Interviewer: The target is a transposase IS200-like domain-containing protein from a Cytophagales bacterium.

Target sequence: MKEKFRIGPVEAIISDDKIEHDRDRAVIHRVLDDEEYTFDAITCLARPVEFSVLNRLYTLDKQRVIKECERCNKTKEIAVLSTDNYHLILNPLIERHTFFGKKEANRLTNDVIDLCIRLEVRRLRITQFCLMQSELPFYDQFKGILDAFSSRHDSPIQVVYFDVPDKNFYQLTILFRTYENMTAAGKTSDR

Starting minibinder: EFFNLSKPEKRDLKKALKSAAEILKKYGITDPEEIKKILKSYKKVIIYFIYLWYNDNDDDDDN

A model of the two together, with the target as the first chain:
């Protein structure tokens, strides 16, 4: 299932197609097996994954990936691993007991966009909503993410792919549509 | 517990619920009772999302 929305200067494409649960934390493996190798950057959580799979999928040294994940999580700042074909943007893991809401999601998304400007990224893929690490408040984080993409007209990003679990597809599609409608209503506001 | 929605907020909620029903029908959920049940579960989230829009002019949502 795929839906497309206009989010300010970007086209957002939400999909649950080809999103399969494999061994727990192997979401990145599915991204590389997709025919959509036309993206310039992928954002994901800085989680250790099975190293043999990483080496085959990303053509990256697995020790480099482990080191960068550890550094990203220690510093709480985003990191990037670049290949010949794309940039892998790592997001720090948020501790389970830390409140993570709209403001924090917006700030991290703006950090990703700032990096995308420097790297001249036009097509960005977000795996499993890797900027969303807590169920609560999920919709606050979602709005924070969309506000960042909607407001950044200085960004070269044209398309953002959102890989979502099938269980979340309808709710996220409805929220994307609501956000898009609110943007149009703001231009024709009737107070 | 209840939000007293302004006239613009009520209009936007009505639009969002109509759009949500159309999305559900597109994906094969056509039973009116099933649609009504699903929309009831999403209504609170949609109301809160609209509230965030009208009350977030300078990022005053930290609590």
């Amino acid at each position: 299932m795929k839906e497309k929305f206009r989010i300010g200067p970007v086209e957002a494409i939400i999909s649950d197609d080809k999103i399969e649960h494999d061994r727990d934390r192997a979401v990145i493996h599915r991204v590389l097996d997709d025919e959509e190798y036309t993206f310039d950057a992928i954002t994901c959580l800085a989680r250790p994954v099975e190293f043999s799979v990483l080496n085959r999928l990303y053509t990256l040294d697995k020790q480099r990936v482990i080191k960068e994940c550890e550094r990203c999580n220690k510093t709480k700042e985003i990191a990037v691993l670049s290949t010949d074909n794309y940039h892998l943007i790592l997001n720090p893991l948020i501790e389970r007991h830390t409140f993570f809401g709209k403001k924090e999601a917006n700030r991290l998304t703006n950090d990703v966009i700032d990096l995308c400007i420097r790297l001249e990224v036009r097509r960005l893929r977000i795996t499993q909503f890797c900027l969303m690490q807590s169920e609560l408040p999920f919709y606050d984080q979602f709005k924070g993410i969309l506000d960042a993409f909607s407001s950044r007209h200085d960004s070269p990003i044209q398309v953002v792919y959102f890989d979502v679990p099938d269980k979340n597809f309808y709710q996220l599609t409805i929220l994307f549509r609501t956000y898009e409608n609110m943007t149009a209503a703001g231009k024709t506001s009737d107070r | 517990e209840f939000f007293n929605l302004s006239k613009p907020e009520k209009r936007d909620l009505k639009k969002a619920l109509k759009s949500a029903a159309e999305i559900l029908k597109k994906y094969g959920i056509t039973d009116p009772e099933e649609i009504k049940k699903i929309l009831k579960s999403y209504k609170k989230v949609i109301i809160y999302f609209i509230y965030l829009w009208y009350n977030d002019n300078d990022d005053d949502d930290d609590n």

Designer: Every structure and binding effect here, however plausible, is computed rather than measured.

Interviewer: What is the verdict on mutating the binder's isoleucine 23 to arginine: tighter, looser or the same?

Designer: Far looser, by prediction. Ile23, in the binder's first helix, nestles against the target's Thr173, Ile174 and Arg177. The mutant cannot be placed reliably, but a long, positive side chain probably suits neither the nonpolar contact nor the neighbouring arginine.

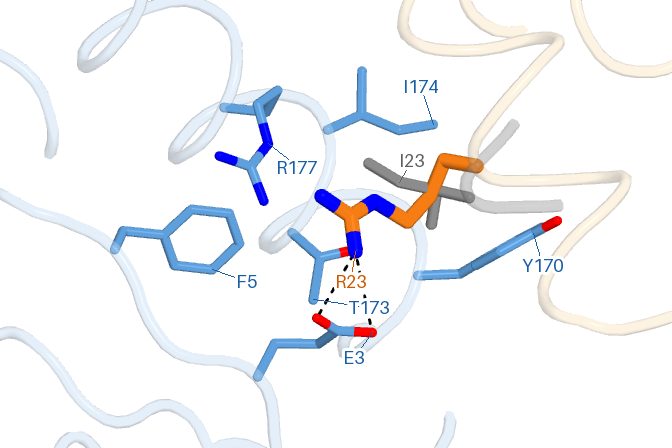
Isoleucine 23 to arginine near the target's Thr173, Ile174 and Arg177, with the old side chain gray, the new one orange and target residues blue. Only one of the repeated predictions is pictured each time, with dashes for its possible hydrogen bonds; the discussion ignores those that don't recur across predictions.

Interviewer: Does tyrosine 54 to histidine weaken or strengthen the binder's grip?

Designer: Neither; the predicted grip is essentially unchanged. Tyr54, in the second helix, leans on the target's Met182, which the smaller histidine only grazes. That contact seems dispensable, and the parent stays.

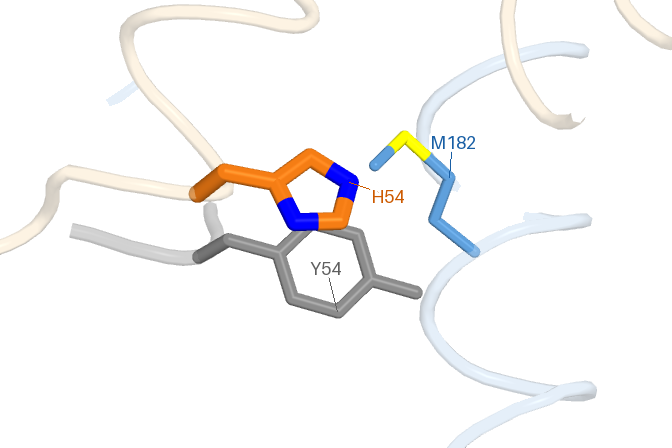
Tyrosine 54 to histidine, with the target's Met182.

Interviewer: Would isoleucine 50 to lysine be a step backward?

Designer: Yes, predicted binding worsens. Ile50, in the second helix, touches the target's Met182. Lysine reaches Thr178 as well, while the binder's Leu52 gains contact with the target's Tyr139 and its Tyr54 loses Met182. Placing a charge against a largely nonpolar patch may cost more than the added contacts repay.

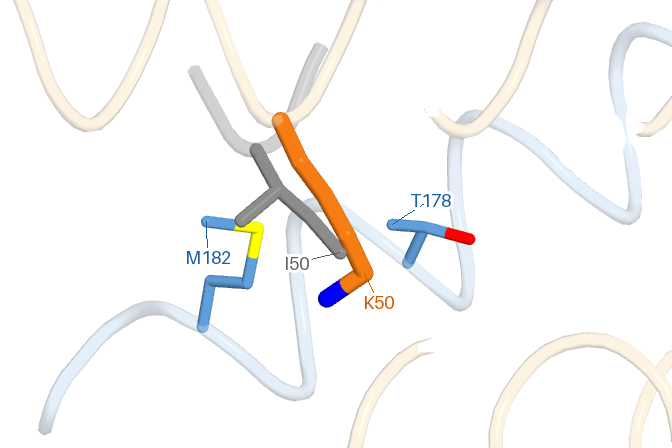
Isoleucine 50 to lysine, with the target's Thr178 and Met182.

Interviewer: Does tyrosine 48 to histidine make the binder less effective?

Designer: No, it is modelled as about equally effective. Tyr48, in the second helix, lies against the target's Tyr139 and Asp140 and hydrogen-bonds to the aspartate. Histidine rests on the target's Leu136 instead but keeps that bond, which may be why it serves. The parent keeps tyrosine.

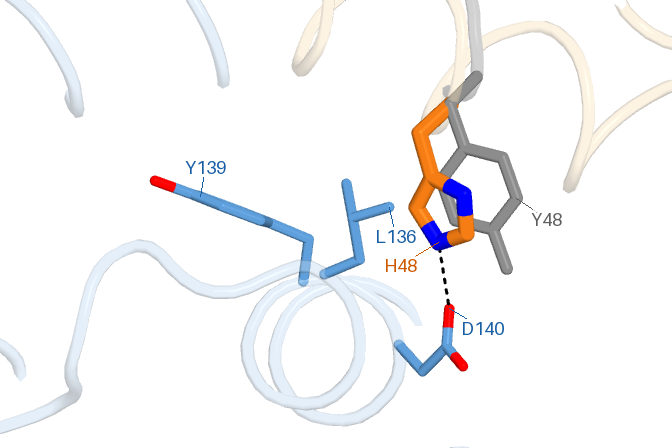
Tyrosine 48 to histidine, with the target's Leu136, Tyr139 and Asp140.

Interviewer: With tyrosine 27 to leucine, is the mutant stronger or weaker than the parent?

Designer: Neither; it is predicted to bind equivalently. Tyr27, in the first helix, contacts the target's Met1, Glu3, Phe169 and Tyr170, and hydrogen-bonds to Glu3 and the Lys2 backbone. Leucine gives up Met1 and those bonds, and the binder's Ile23 loses the target's Ile174. Covering the aromatic rings apparently suffices here, though the mutation is not kept.

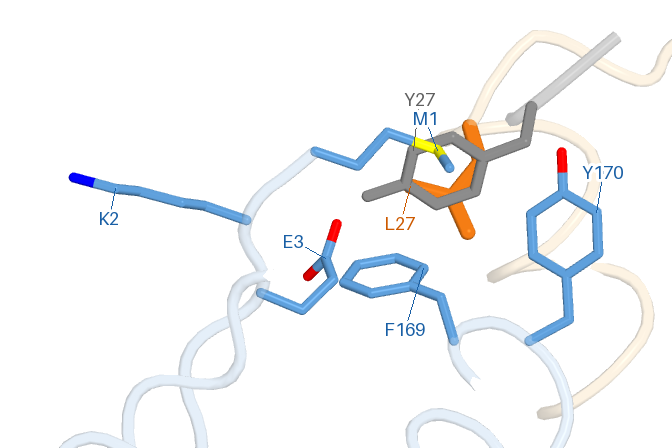
Tyrosine 27 to leucine, with the target's Met1, Lys2, Glu3, Phe169 and Tyr170.

Interviewer: Is binding tighter, looser or the same with alanine 16 to glutamine?

Designer: About the same in the model. Ala16, in the first helix, just brushes the target's Thr178. Glutamine makes fuller contact and hydrogen-bonds to the target's Asn181, but that bond may merely replace one with water. Alanine stays.

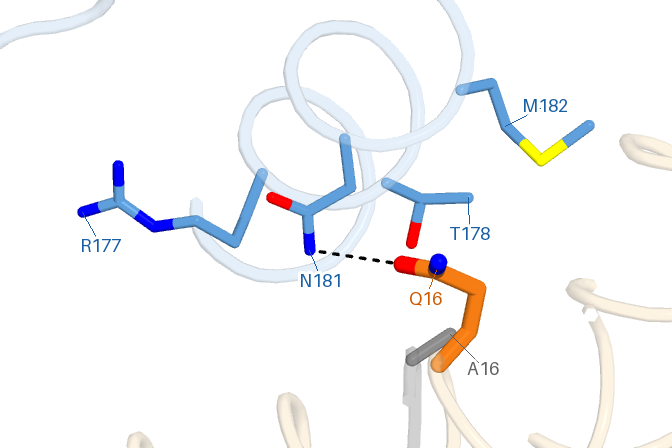
Alanine 16 to glutamine, with the target's Thr178 and Asn181.

Interviewer: What does tryptophan 53 to tyrosine do to the grip?

Designer: It strengthens the predicted grip, so this mutant becomes the parent. Trp53, in the second helix, spans the target's Lys143, Tyr179, Met182 and Thr183. Tyrosine keeps Lys143 and Met182 and adds a hydrogen bond to the Met182 backbone. The target's Thr178 now meets the binder's Ile50 instead of Phe49, and the binder's Tyr54 leaves Met182. A smaller ring with a well-placed hydroxyl may simply fit better.

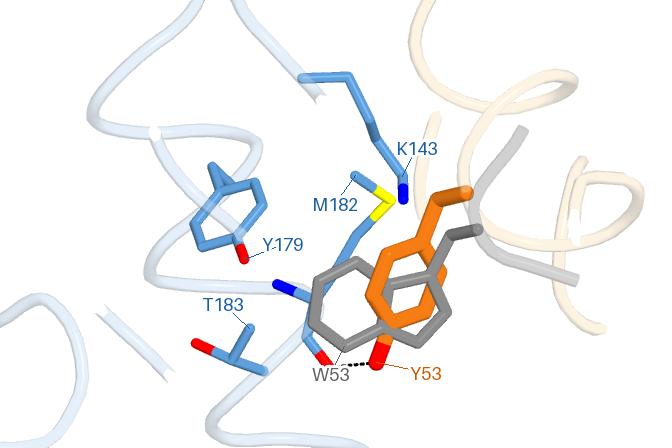
Tryptophan 53 to tyrosine, with the target's Lys143, Tyr179, Met182 and Thr183.

Interviewer: Is leucine 52 to phenylalanine a step backward?

Designer: Yes, a large one in predicted binding. Leu52, in the second helix, sits against the target's Tyr139, Asp140 and Lys143, whereas phenylalanine finds no stable contact. The binder's Phe49 and Tyr54 regain their lost contacts and its Asp56 escapes the target's like-charged Asp147, yet none of this compensates. The rigid ring probably cannot fit where leucine does.

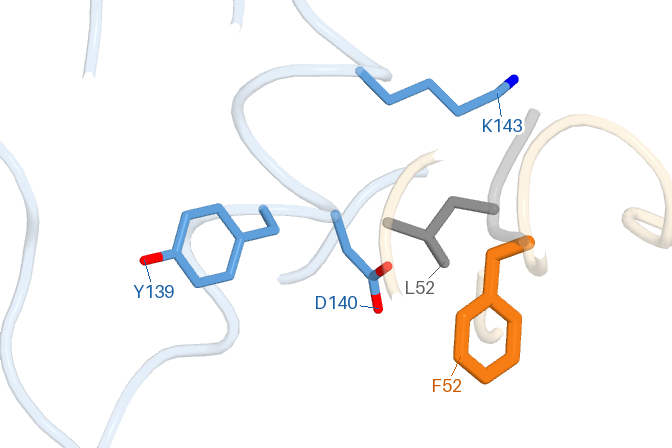
Leucine 52 to phenylalanine, with the target's Tyr139, Asp140 and Lys143.

Interviewer: Does isoleucine 23 to valine leave the binder less effective?

Designer: Yes, far less, the prediction says. Both side chains touch the target's Thr173 and Ile174, so the contacts do not explain the drop. Since arginine also fares badly, the site may need isoleucine's particular nonpolar bulk.

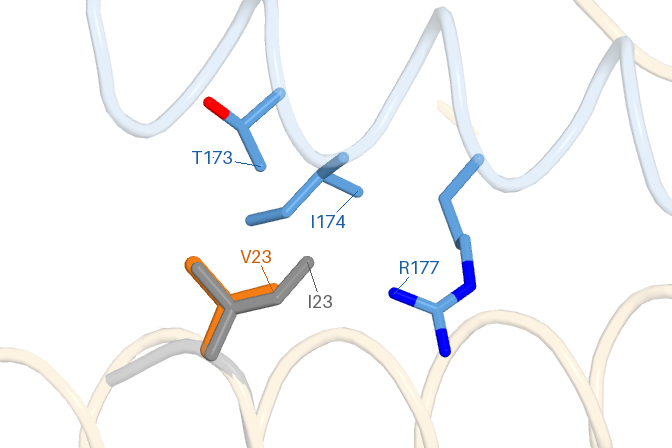
Isoleucine 23 to valine, with the target's Thr173, Ile174 and Arg177.

Interviewer: Which describes the tyrosine 27 to isoleucine mutant, stronger or weaker?

Designer: Much weaker, as computed. Tyrosine's contacts with the target's Met1, Glu3, Phe169 and Tyr170 give way to a complex too uncertain to interpret. Leucine is tolerated, albeit in the earlier parent, so shape may matter: isoleucine branches close to the backbone, which could hinder its fit.

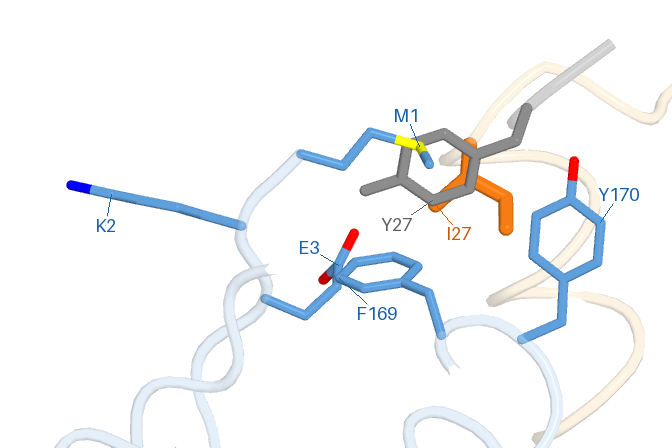
Tyrosine 27 to isoleucine, with the target's Met1, Glu3, Phe169 and Tyr170.

Interviewer: And the verdict on tyrosine 27 to lysine?

Designer: Predicted binding is far looser. Lysine could in principle pair with the target's Glu3, tyrosine's hydrogen-bond partner, but no dependable binding arrangement emerges. A flexible, charged chain is probably a poor cover for the target's Phe169 and Tyr170.

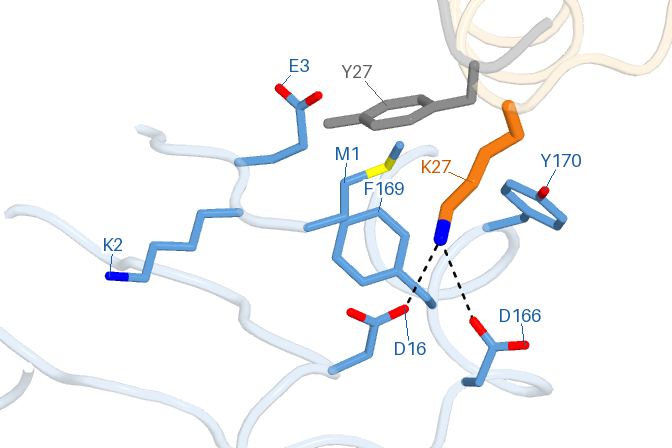
Tyrosine 27 to lysine, with the target's Glu3, Phe169 and Tyr170.

Interviewer: Does serine 19 to aspartate weaken or strengthen the hold?

Designer: It is predicted to strengthen it, and this mutant is the new parent. In the Tyr53 design, Ser19 of the first helix only skims the target's Arg177 and Asn181. Aspartate settles against Arg177 and hydrogen-bonds to Asn181, which the binder's Lys15 now touches too. A negative charge beside the arginine plausibly helps, although no salt bridge appears.

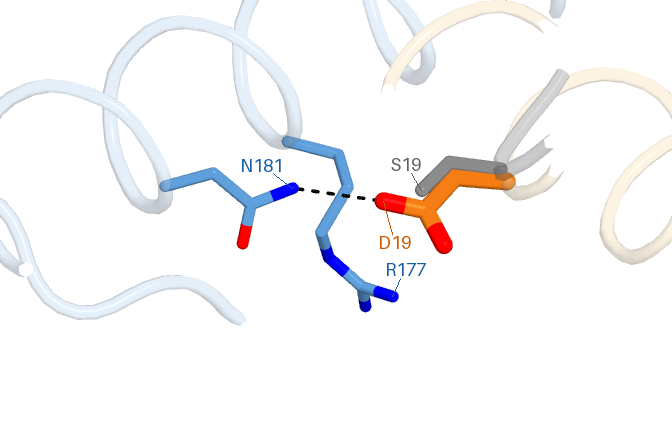
Serine 19 to aspartate, with the target's Arg177 and Asn181.

Interviewer: Would asparagine 57 to glutamate set the binder back?

Designer: No, the prediction is more like standing still. This position lies in the loop after the second helix, and neither side chain makes lasting contact with the target. The parent keeps asparagine.

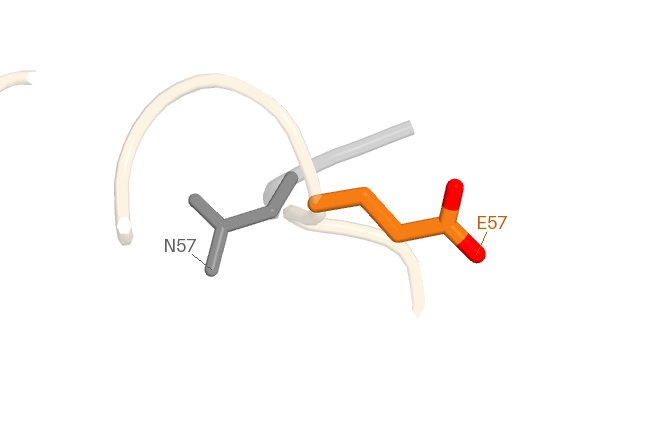
Asparagine 57 to glutamate, with no target residue near enough to draw.

Interviewer: Is the binder less effective with leucine 52 to valine?

Designer: Yes, predicted binding falls sharply. Leucine touches the target's Asp140 and Lys143, but the shorter valine reaches only Lys143. New contacts from the binder's Phe49 to the target's Thr178, and from its Asp56 to Lys143, do not rescue it. Taken with phenylalanine, this suggests a narrow preference for leucine's size and shape.

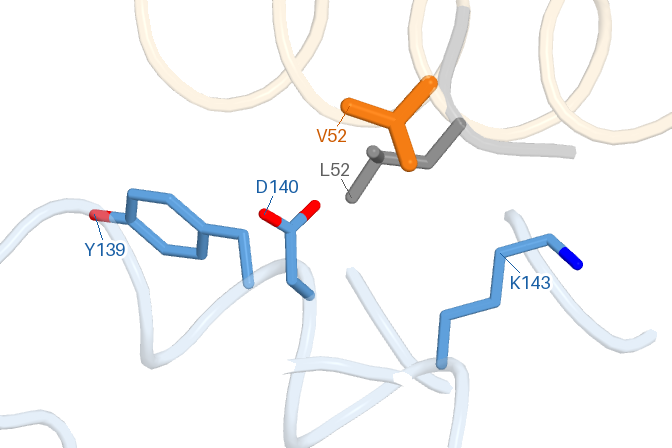
Leucine 52 to valine, with the target's Tyr139, Asp140 and Lys143.

Interviewer: Does tyrosine 27 to histidine give a stronger or weaker binder than the parent?

Designer: Neither; modelled binding is about equal, so tyrosine stays. Histidine still meets the target's Met1, Phe169 and Tyr170 and hydrogen-bonds to Glu3, but loses the bond to the Lys2 backbone. The binder's Lys26 gains packing against Glu3, while its Ile23 loses the target's Thr173. Like leucine, histidine may work because it covers the aromatic patch without a fixed charge or a branch near the backbone.

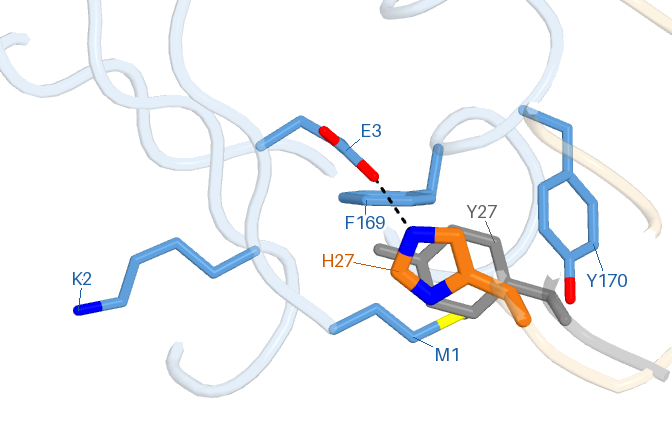
Tyrosine 27 to histidine, with the target's Met1, Lys2, Glu3, Phe169 and Tyr170.

Interviewer: Which design comes out best overall?

Designer: The one combining tryptophan 53 to tyrosine with serine 19 to aspartate. It is predicted to bind far better than the start, and its interface is modelled with confidence.

Final sequence: EFFNLSKPEKRDLKKALKDAAEILKKYGITDPEEIKKILKSYKKVIIYFIYLYYNDNDDDDDN

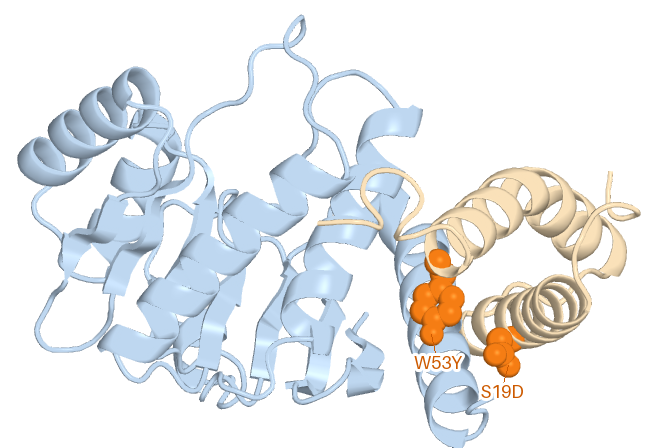
The whole final complex, with the target pale blue, the binder pale orange and the mutated side chains Asp19 and Tyr53 as orange spheres.

Interviewer: What does this target want from a binder?

Designer: The predictions favor a closely fitted, mostly nonpolar interface with a few well-placed polar groups. On the binder's first helix, they favor isoleucine at 23 against the target's Thr173 and Ile174, and aspartate at 19 beside Arg177 and Asn181. At 27, tyrosine, histidine or leucine can cover the target's Phe169 and Tyr170.

On the second helix, they favor isoleucine at 50 against the target's Met182, leucine at 52 against Asp140 and Lys143, and tyrosine at 53 bonding to the Met182 backbone. The binder's Tyr42, Val45, Ile46 and Phe49 also line the interface, but are untested. Binder positions 16, 48, 54 and 57 tolerate the mutations tried, without gain.

The predictions argue against positive charges at binder positions 23, 27 and 50, valine at 23 or 52, isoleucine at 27 and phenylalanine at 52. On this surface, fit appears to matter more than extra contact.